# Substitutions in a minibinder against a site-specific integrase

A tyrosine on a strand of the target lies where the binder's first and third helices both reach it. The target is a site-specific integrase from Alphaproteobacteria, possibly a single domain, and the binder has 70 residues.

Target sequence: MQLFDPSGARKYLTVSERTAFLKVAERAPRDVRTLAMTLAWSGCRLSEALALTADRVDLAGGVLVFESLKKRQGGIYRAVPVPPALLEALDLVHGVREAQARRDRGRSLRLWPVARMTGWRMVHRVMTEAGLSGPAASPKGLRHAFGVAAV

Starting binder: QSEDEENEAAMKSLVRARKRFINSEFPDDKEKRKKFEKRIKKAKKKFEKGEKREAFKELFRIYRDIRRAQ

A model of the two together, with the target as the first chain:
């Protein structure tokens, strides 16, 4: 319910801003495109997206499986339904089906093997290109708009 | 509390997805469907006993094995 922080700044993107973000994201280069789309459609934390591996893309079930760190142990799993278009983009860009069939480490490698700051910059670049600015123009700004809408 | 509720919802969702996947991939192989169904049941029992992480790991292994059995 807290759409504004104590200083009066908006915390989250509006529906129209999220739509503008997605429109730009869908035209971005491969890894920027899929990372931005994942955050927008799943509402996950940036750290959760960056930890995502091919094993956790459930193509048959139409979900992404995120593991949240509860402390240093992890152990909280979320199966988040996502659109078929996102699953198709993930497979096209990251070779999810091929990775899942392999016996080696391929299915356990991160889809976006980048540092947190790099992931943040990838998202921020899409925000800037979409004409979005301010505190809500961040990965966090995509999270709570989705969660609020789902309630 | 809410962590247990999240894990329970994820378990239900993944079990449902595995059953659908088995049926779509092995429509004419009843013995293979039964074999994977038994593994799903065992994973559910682990979850109910509090072995949550191991239960989810088994569901991921089941998915992998269905993909490879094609």
């Amino acid at each position: 319910m807290q759409l504004f922080d104590p200083s009066g700044a908006r915390k989250y993107l509006t529906v129209s801003e999220r739509t503008a973000f997605l429109k730009v994201a869908e035209r971005a280069p491969r890894d920027v495109r899929t990372l931005a789309m994942t955050l927008a459609w799943s509402g996950c934390r940036l750290s959760e997206a960056l930890a995502l591996t091919a094993d956790r893309v459930d193509l048959a079930g139409g979900v992404l499986v995120f593991e949240s760190l509860k402390k240093r142990q992890g152990g909280i799993y979320r199966a988040v339904p996502v659109p078929p278009a996102l699953l198709e983009a993930l497979d096209l860009v990251h070779g999810v089906r091929e990775a899942q069939a392999r016996r080696d480490r391929g299915r356990s490698l991160r889809l976006w093997p980048v540092a947190r700051m790099t992931g943040w910059r990838m998202v921020h670049r899409v925000m800037t290109e979409a004409g979005l600015s301010g505190p809500a123009a961040s990965p966090k700004g995509l999270r709570h708009a989705f969660g609020v809408a789902a309630v | 509390q809410s962590e247990d509720e999240e894990n329970e919802a994820a378990m239900k969702s993944l079990v449902r997805a595995r059953k659908r996947f088995i049926n779509s991939e092995f429509p004419d192989d009843k013995e293979k469907r039964k074999k994977f169904e038994k593994r799903i049941k065992k994973a559910k029992k682990k979850f109910e006993k509090g072995e949550k992480r191991e239960a989810f790991k088994e569901l991921f292994r089941i998915y992998r094995d269905i993909r490879r059995a094609q």

All structures and binding outcomes here are computed predictions, not measurements.

Initially, binder helix 1 follows target residues I76 to A79, and its R18 pairs with target D58. Helix 3 places F56 and F60 against the tyrosine, target Y77, and ends near several target arginines. Each trial is compared with the parent, the best design so far. Substitutions always refer to the binder.

## Trial 1: E6→Q

E6→Q yields a binder predicted to grip the target less firmly than the parent. E6, in helix 1, rests against target I76. Glutamine keeps its size without the charge, but the variant has no reliable placement, so contacts cannot explain the loss.

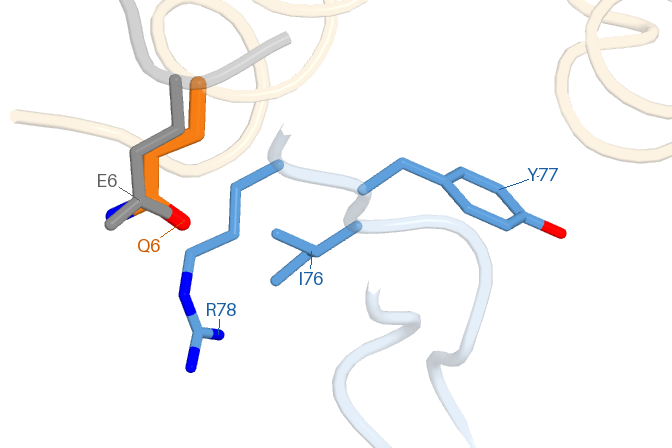
E6→Q near target I76, Y77 and R78, with the old side chain gray, the new one orange and target residues blue. In every panel, a dashed line is a polar contact in that particular model; the text follows the consensus of the predictions, so the two can differ.

## Trial 2: R53→S + K57→E

R53→S + K57→E renders the binder more potent in predicted binding and becomes the parent. In helix 3, R53 hydrogen-bonds to the backbone of target Q73, whereas serine only grazes target G75 and Y77. Position 57 makes no lasting contact either way. Reduced positive charge may suit this arginine-rich site, but neither substitution is isolated.

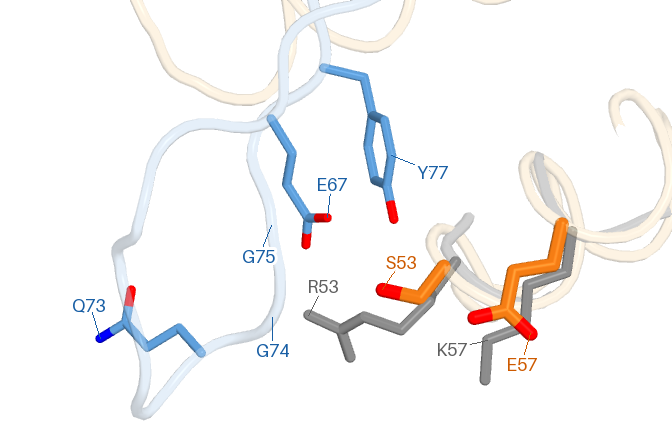
R53→S + K57→E near target E67, Q73, G75 and Y77.

## Trial 3: A17→S

A17→S does essentially nothing to predicted binding, and the parent stays. The helix 1 alanine brushes target D58 and G61, while serine hydrogen-bonds to D58. The bond may only repay the cost of taking these polar groups out of water.

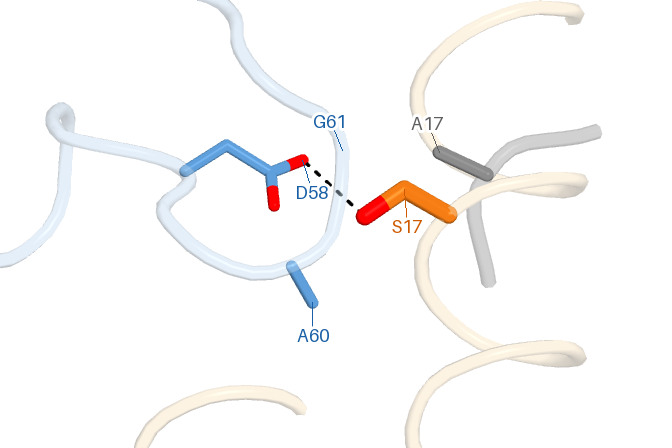
A17→S beside target D58, A60 and G61.

## Trial 4: F60→L + R67→K

The computed consequence of F60→L + R67→K is weaker complex formation, and the pair is dropped. F60 lies against target R56, V65 and Y77, but the smaller leucine reaches only R56. Lysine at 67 leaves the like-charged target R97 and finds no new partner. Lost packing is a plausible cause, though the effects are not separated.

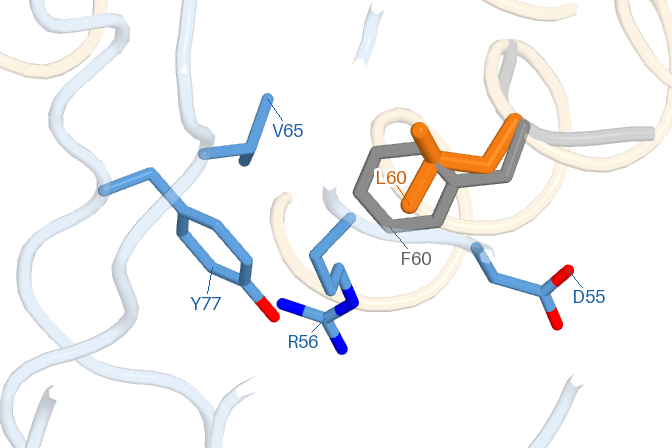
F60→L near target D55, R56, V65 and Y77.

## Trial 5: E3→P + R18→N

After E3→P + R18→N, the binder shows a large predicted loss in affinity, with no dependable docking. Both substitutions remove helix 1 salt bridges, from E3 to target K70 and from R18 to target D58. Either loss could be responsible.

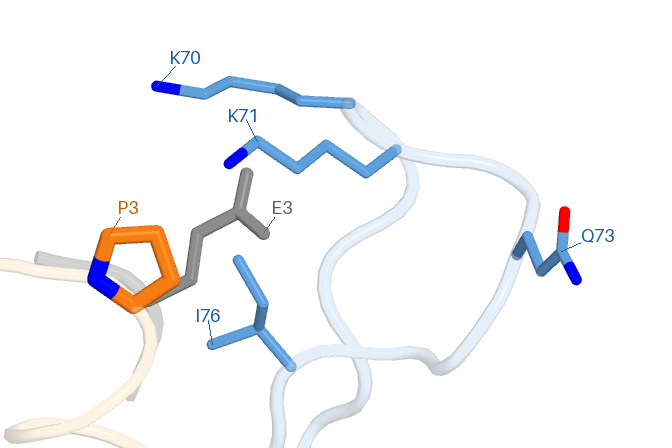
E3→P near target K70, K71 and I76.

## Trial 6: E6→D + N7→L

E6→D + N7→L gives a much looser modelled grip, and no settled pose emerges. Both original residues contact target I76, and N7 hydrogen-bonds to the backbone of target Y77. Leucine's side chain cannot make that bond, and aspartate has less reach than glutamate, so both may contribute.

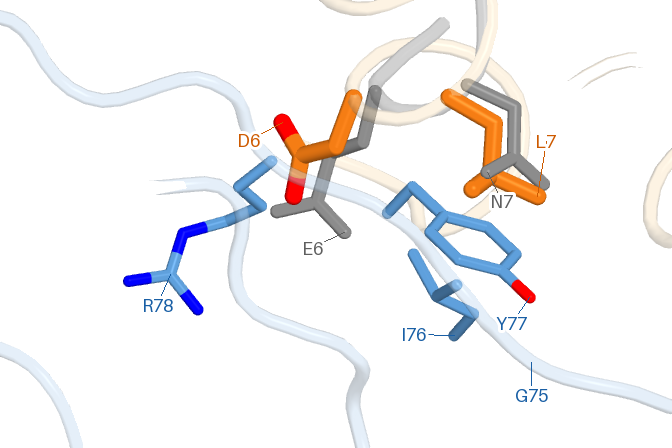
E6→D + N7→L laid onto the parent's pose, beside target G75 to R78.

## Trial 7: E3→D + R64→Y

E3→D + R64→Y makes the binder far less potent in the prediction. Aspartate keeps the salt bridge to target K70 and the contact with I76. Tyrosine removes a like-charge pairing with target R107 and gains contacts with D55 and Q100. However, binder Y63 loses its hydrogen bonds to the backbone of target L59 and A60, which may outweigh those gains.

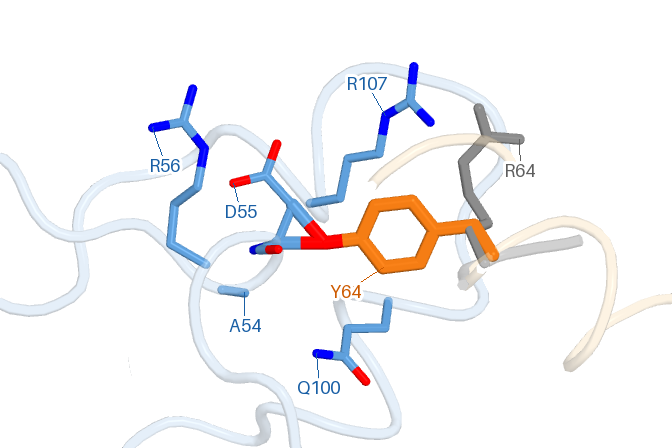
R64→Y near target D55, Q100 and R107.

## Trial 8: F56→I

F56→I improves predicted binding and is carried forward. Isoleucine, in helix 3, keeps the contact with target Y77 and adds target R56. Binder L14, A17 and K52 gain packing, while F21 loses its contact with target A60 and Y63 its backbone bonds. The smaller, branched side chain may let the helices settle more favorably.

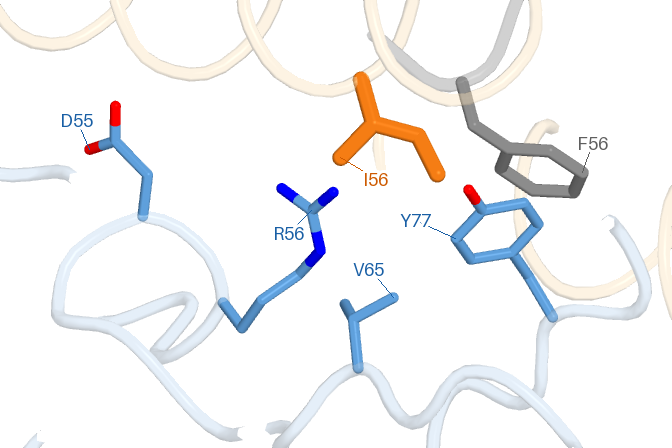
F56→I near target R56, V65 and Y77.

## Trial 9: K52→A + R64→S

For K52→A + R64→S, the computed consequence is a large loss. Alanine gives up the lysine's packing against target Y77. Serine trades the arginine's packing on target Q100 and A101 for a bond to the Q100 backbone. Binder S53 and I56 also lose hold of target R56, so the cause is not localized.

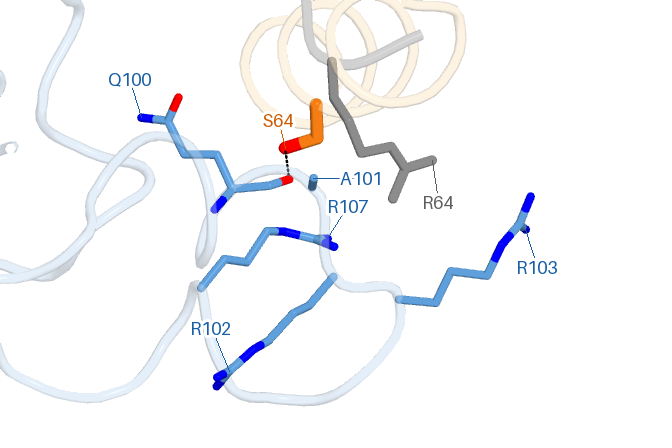
R64→S near target Q100, A101 and R107.

## Trial 10: E3→D

After E3→D, predicted affinity falls far below the parent's. Aspartate still touches target I76 and even gains a salt bridge to K71, but binder K52, S53 and I56 lose contacts with target Y77 or R56. The shorter side chain may shift the whole binder, and it could also have contributed in trial 7.

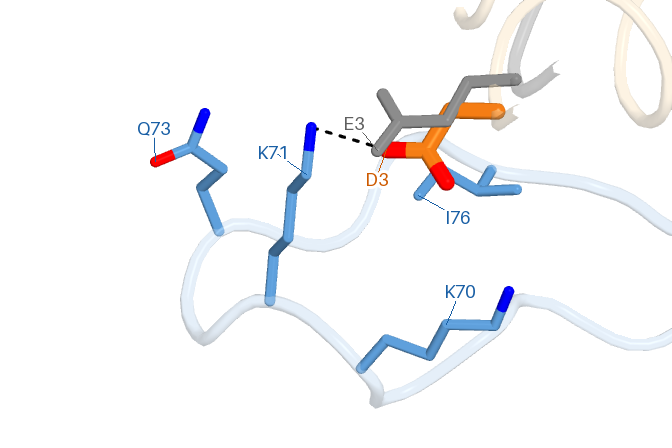
E3→D near target K70, K71 and I76.

## Trial 11: N7→Y + S53→D

N7→Y + S53→D yields a far weaker predicted grip and no trustworthy pose. N7 hydrogen-bonds to the backbone of target G75 and Y77, and S53 to target R56. A bulky ring is unlikely to reproduce the asparagine's bonds, although the aspartate may share the blame.

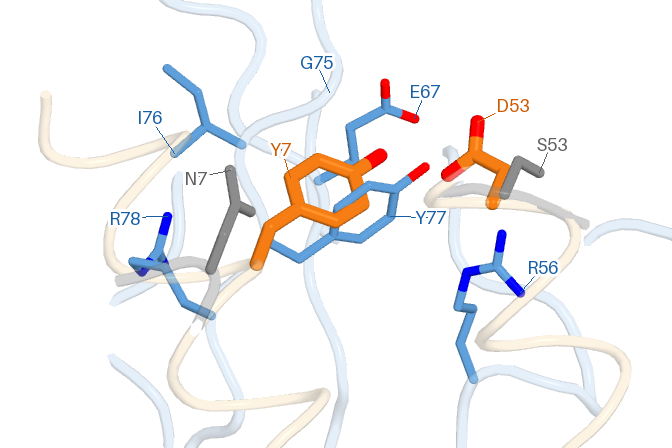
N7→Y + S53→D laid onto the parent's pose, near target R56, G75, I76 and Y77.

## Trial 12: S13→A

S13→A renders the binder less potent in modelled binding. The helix 1 serine skims target V63 and A79, and alanine only A79. Packing on target A60 passes from binder A17 to F21. These small differences do not clearly explain the result.

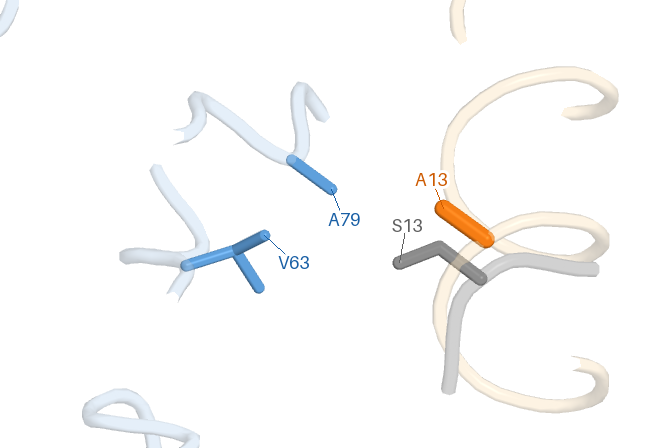
S13→A beside target V63 and A79.

## Trial 13: S24→K

S24→K reduces predicted binding. Neither residue at this helix 1 position holds any contact with the target, yet binder S53 and F60 lose contacts with target R56 and V57, respectively. Any effect is presumably indirect, perhaps through added positive charge.

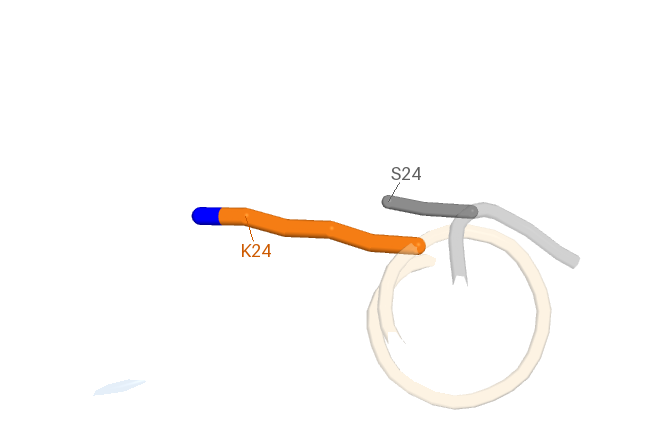
S24→K, with no target residue near enough to draw.

## Trial 14: F60→Y

The computed consequence of F60→Y is much poorer complex formation. F60 now lies along target D55 to D58. Tyrosine bonds to the backbone of target R56 but leaves V57 and D58, and binder N7 loses its bond to target G75. Accommodating the hydroxyl may displace a closely fitted ring.

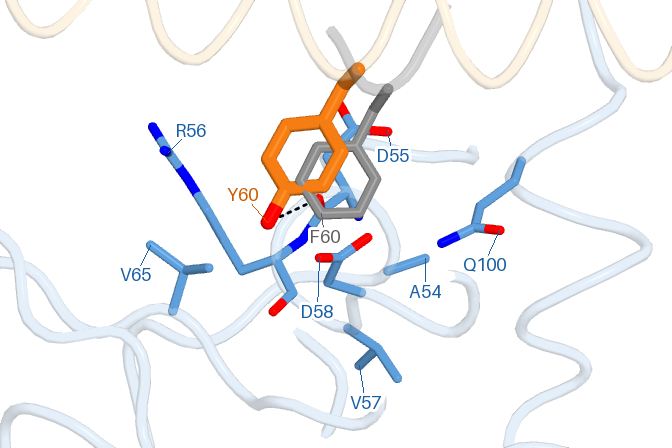
F60→Y beside target D55, R56, V57 and D58.

## Trial 15: E6→Q

After E6→Q, the binder shows a predicted gain in affinity and becomes the parent. Glutamine stays on target I76 and drops the contact with R78, which does not explain a gain. The same substitution loses in trial 1, so its effect appears to depend on the intervening changes in helix 3.

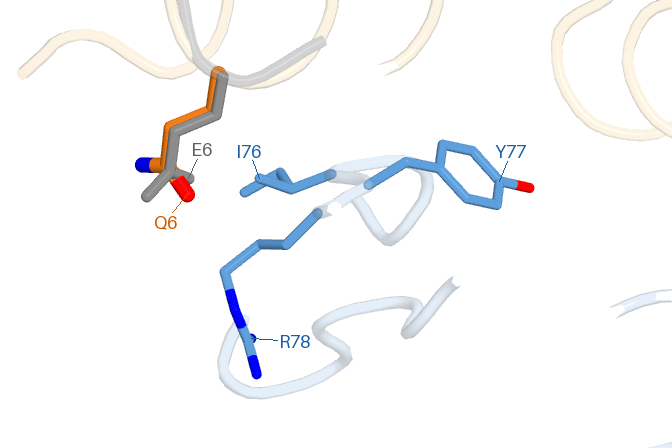
E6→Q beside target I76, Y77 and R78.

## Trial 16: Y63→R + R64→S

Y63→R + R64→S yields a binder predicted to grip more firmly, and both are kept. Y63 packs against target L59 and A60, whereas arginine forms salt bridges with target D55 and D58 and hydrogen-bonds to Q100. Serine bonds to the Q100 backbone and removes a positive charge beside target R107. Moving the charge toward the aspartates plausibly helps, but neither substitution is tested alone.

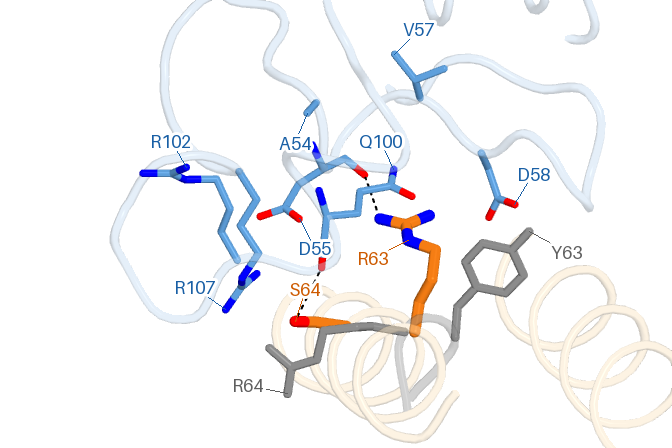
Y63→R + R64→S near target D55, D58, Q100 and R107.

## Trial 17: F60→L

F60→L renders the binder far less potent in the prediction and is rejected. Phenylalanine rests on target D55 and R56, while the leucine variant has no convincing pose. Together with trials 4 and 14, this suggests that the position needs a flat, nonpolar ring.

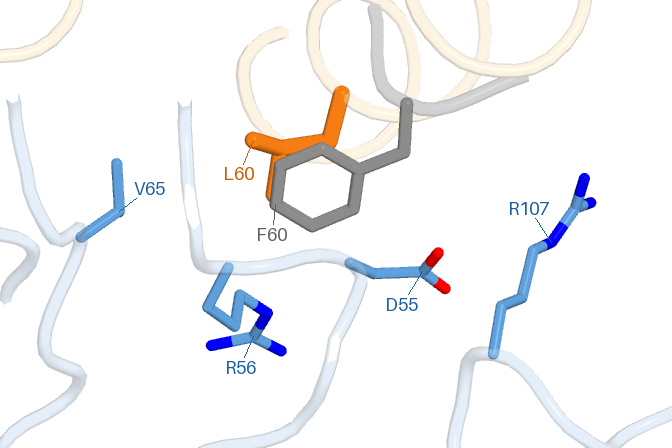
F60→L near target D55, R56 and V65.

## What the target favors

The best design comes from trial 16 and carries E6→Q + R53→S + F56→I + K57→E + Y63→R + R64→S. It is predicted to bind far better than the starting design, with a confidently modelled interface.

Final binder: QSEDEQNEAAMKSLVRARKRFINSEFPDDKEKRKKFEKRIKKAKKKFEKGEKSEAIEELFRIRSDIRRAQ

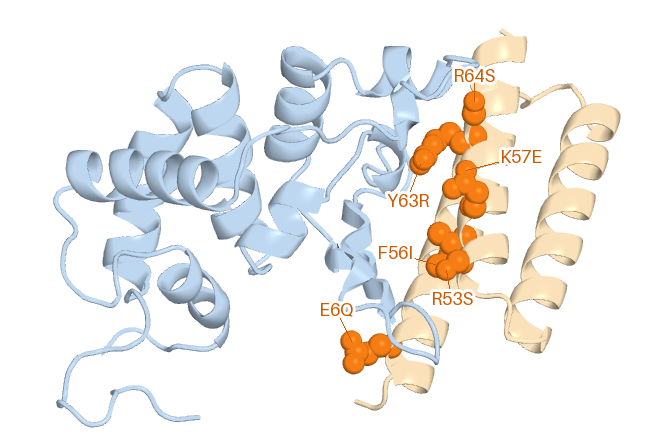
The final complex, with the target pale blue, the binder pale orange and side chains that differ from the start as orange spheres.

In helix 1, the predictions favor glutamate at 3 and, in the later background, glutamine at 6, both against target I76. N7 supplies a small amide for the backbone of target G75 and Y77, and R18 a positive partner for target D58, though neither is varied alone. A10, L14 and F21 provide nonpolar packing.

In helix 3, they favor isoleucine at 56 against target Y77 and phenylalanine at 60 against target D55 and R56. Two pairs are also favored. S53 with E57 offers a hydrogen bond to target Y77 and a salt bridge to R107. R63 with S64 places positive charge at target D55 and D58 and a small polar group at Q100.

The predictions argue against aspartate at 3, alanine at 13, lysine at 24, leucine or tyrosine at 60 and, less certainly, larger hydrophobic residues at 7. A new hydrogen bond or salt bridge is not enough in itself, particularly when contacts elsewhere are lost.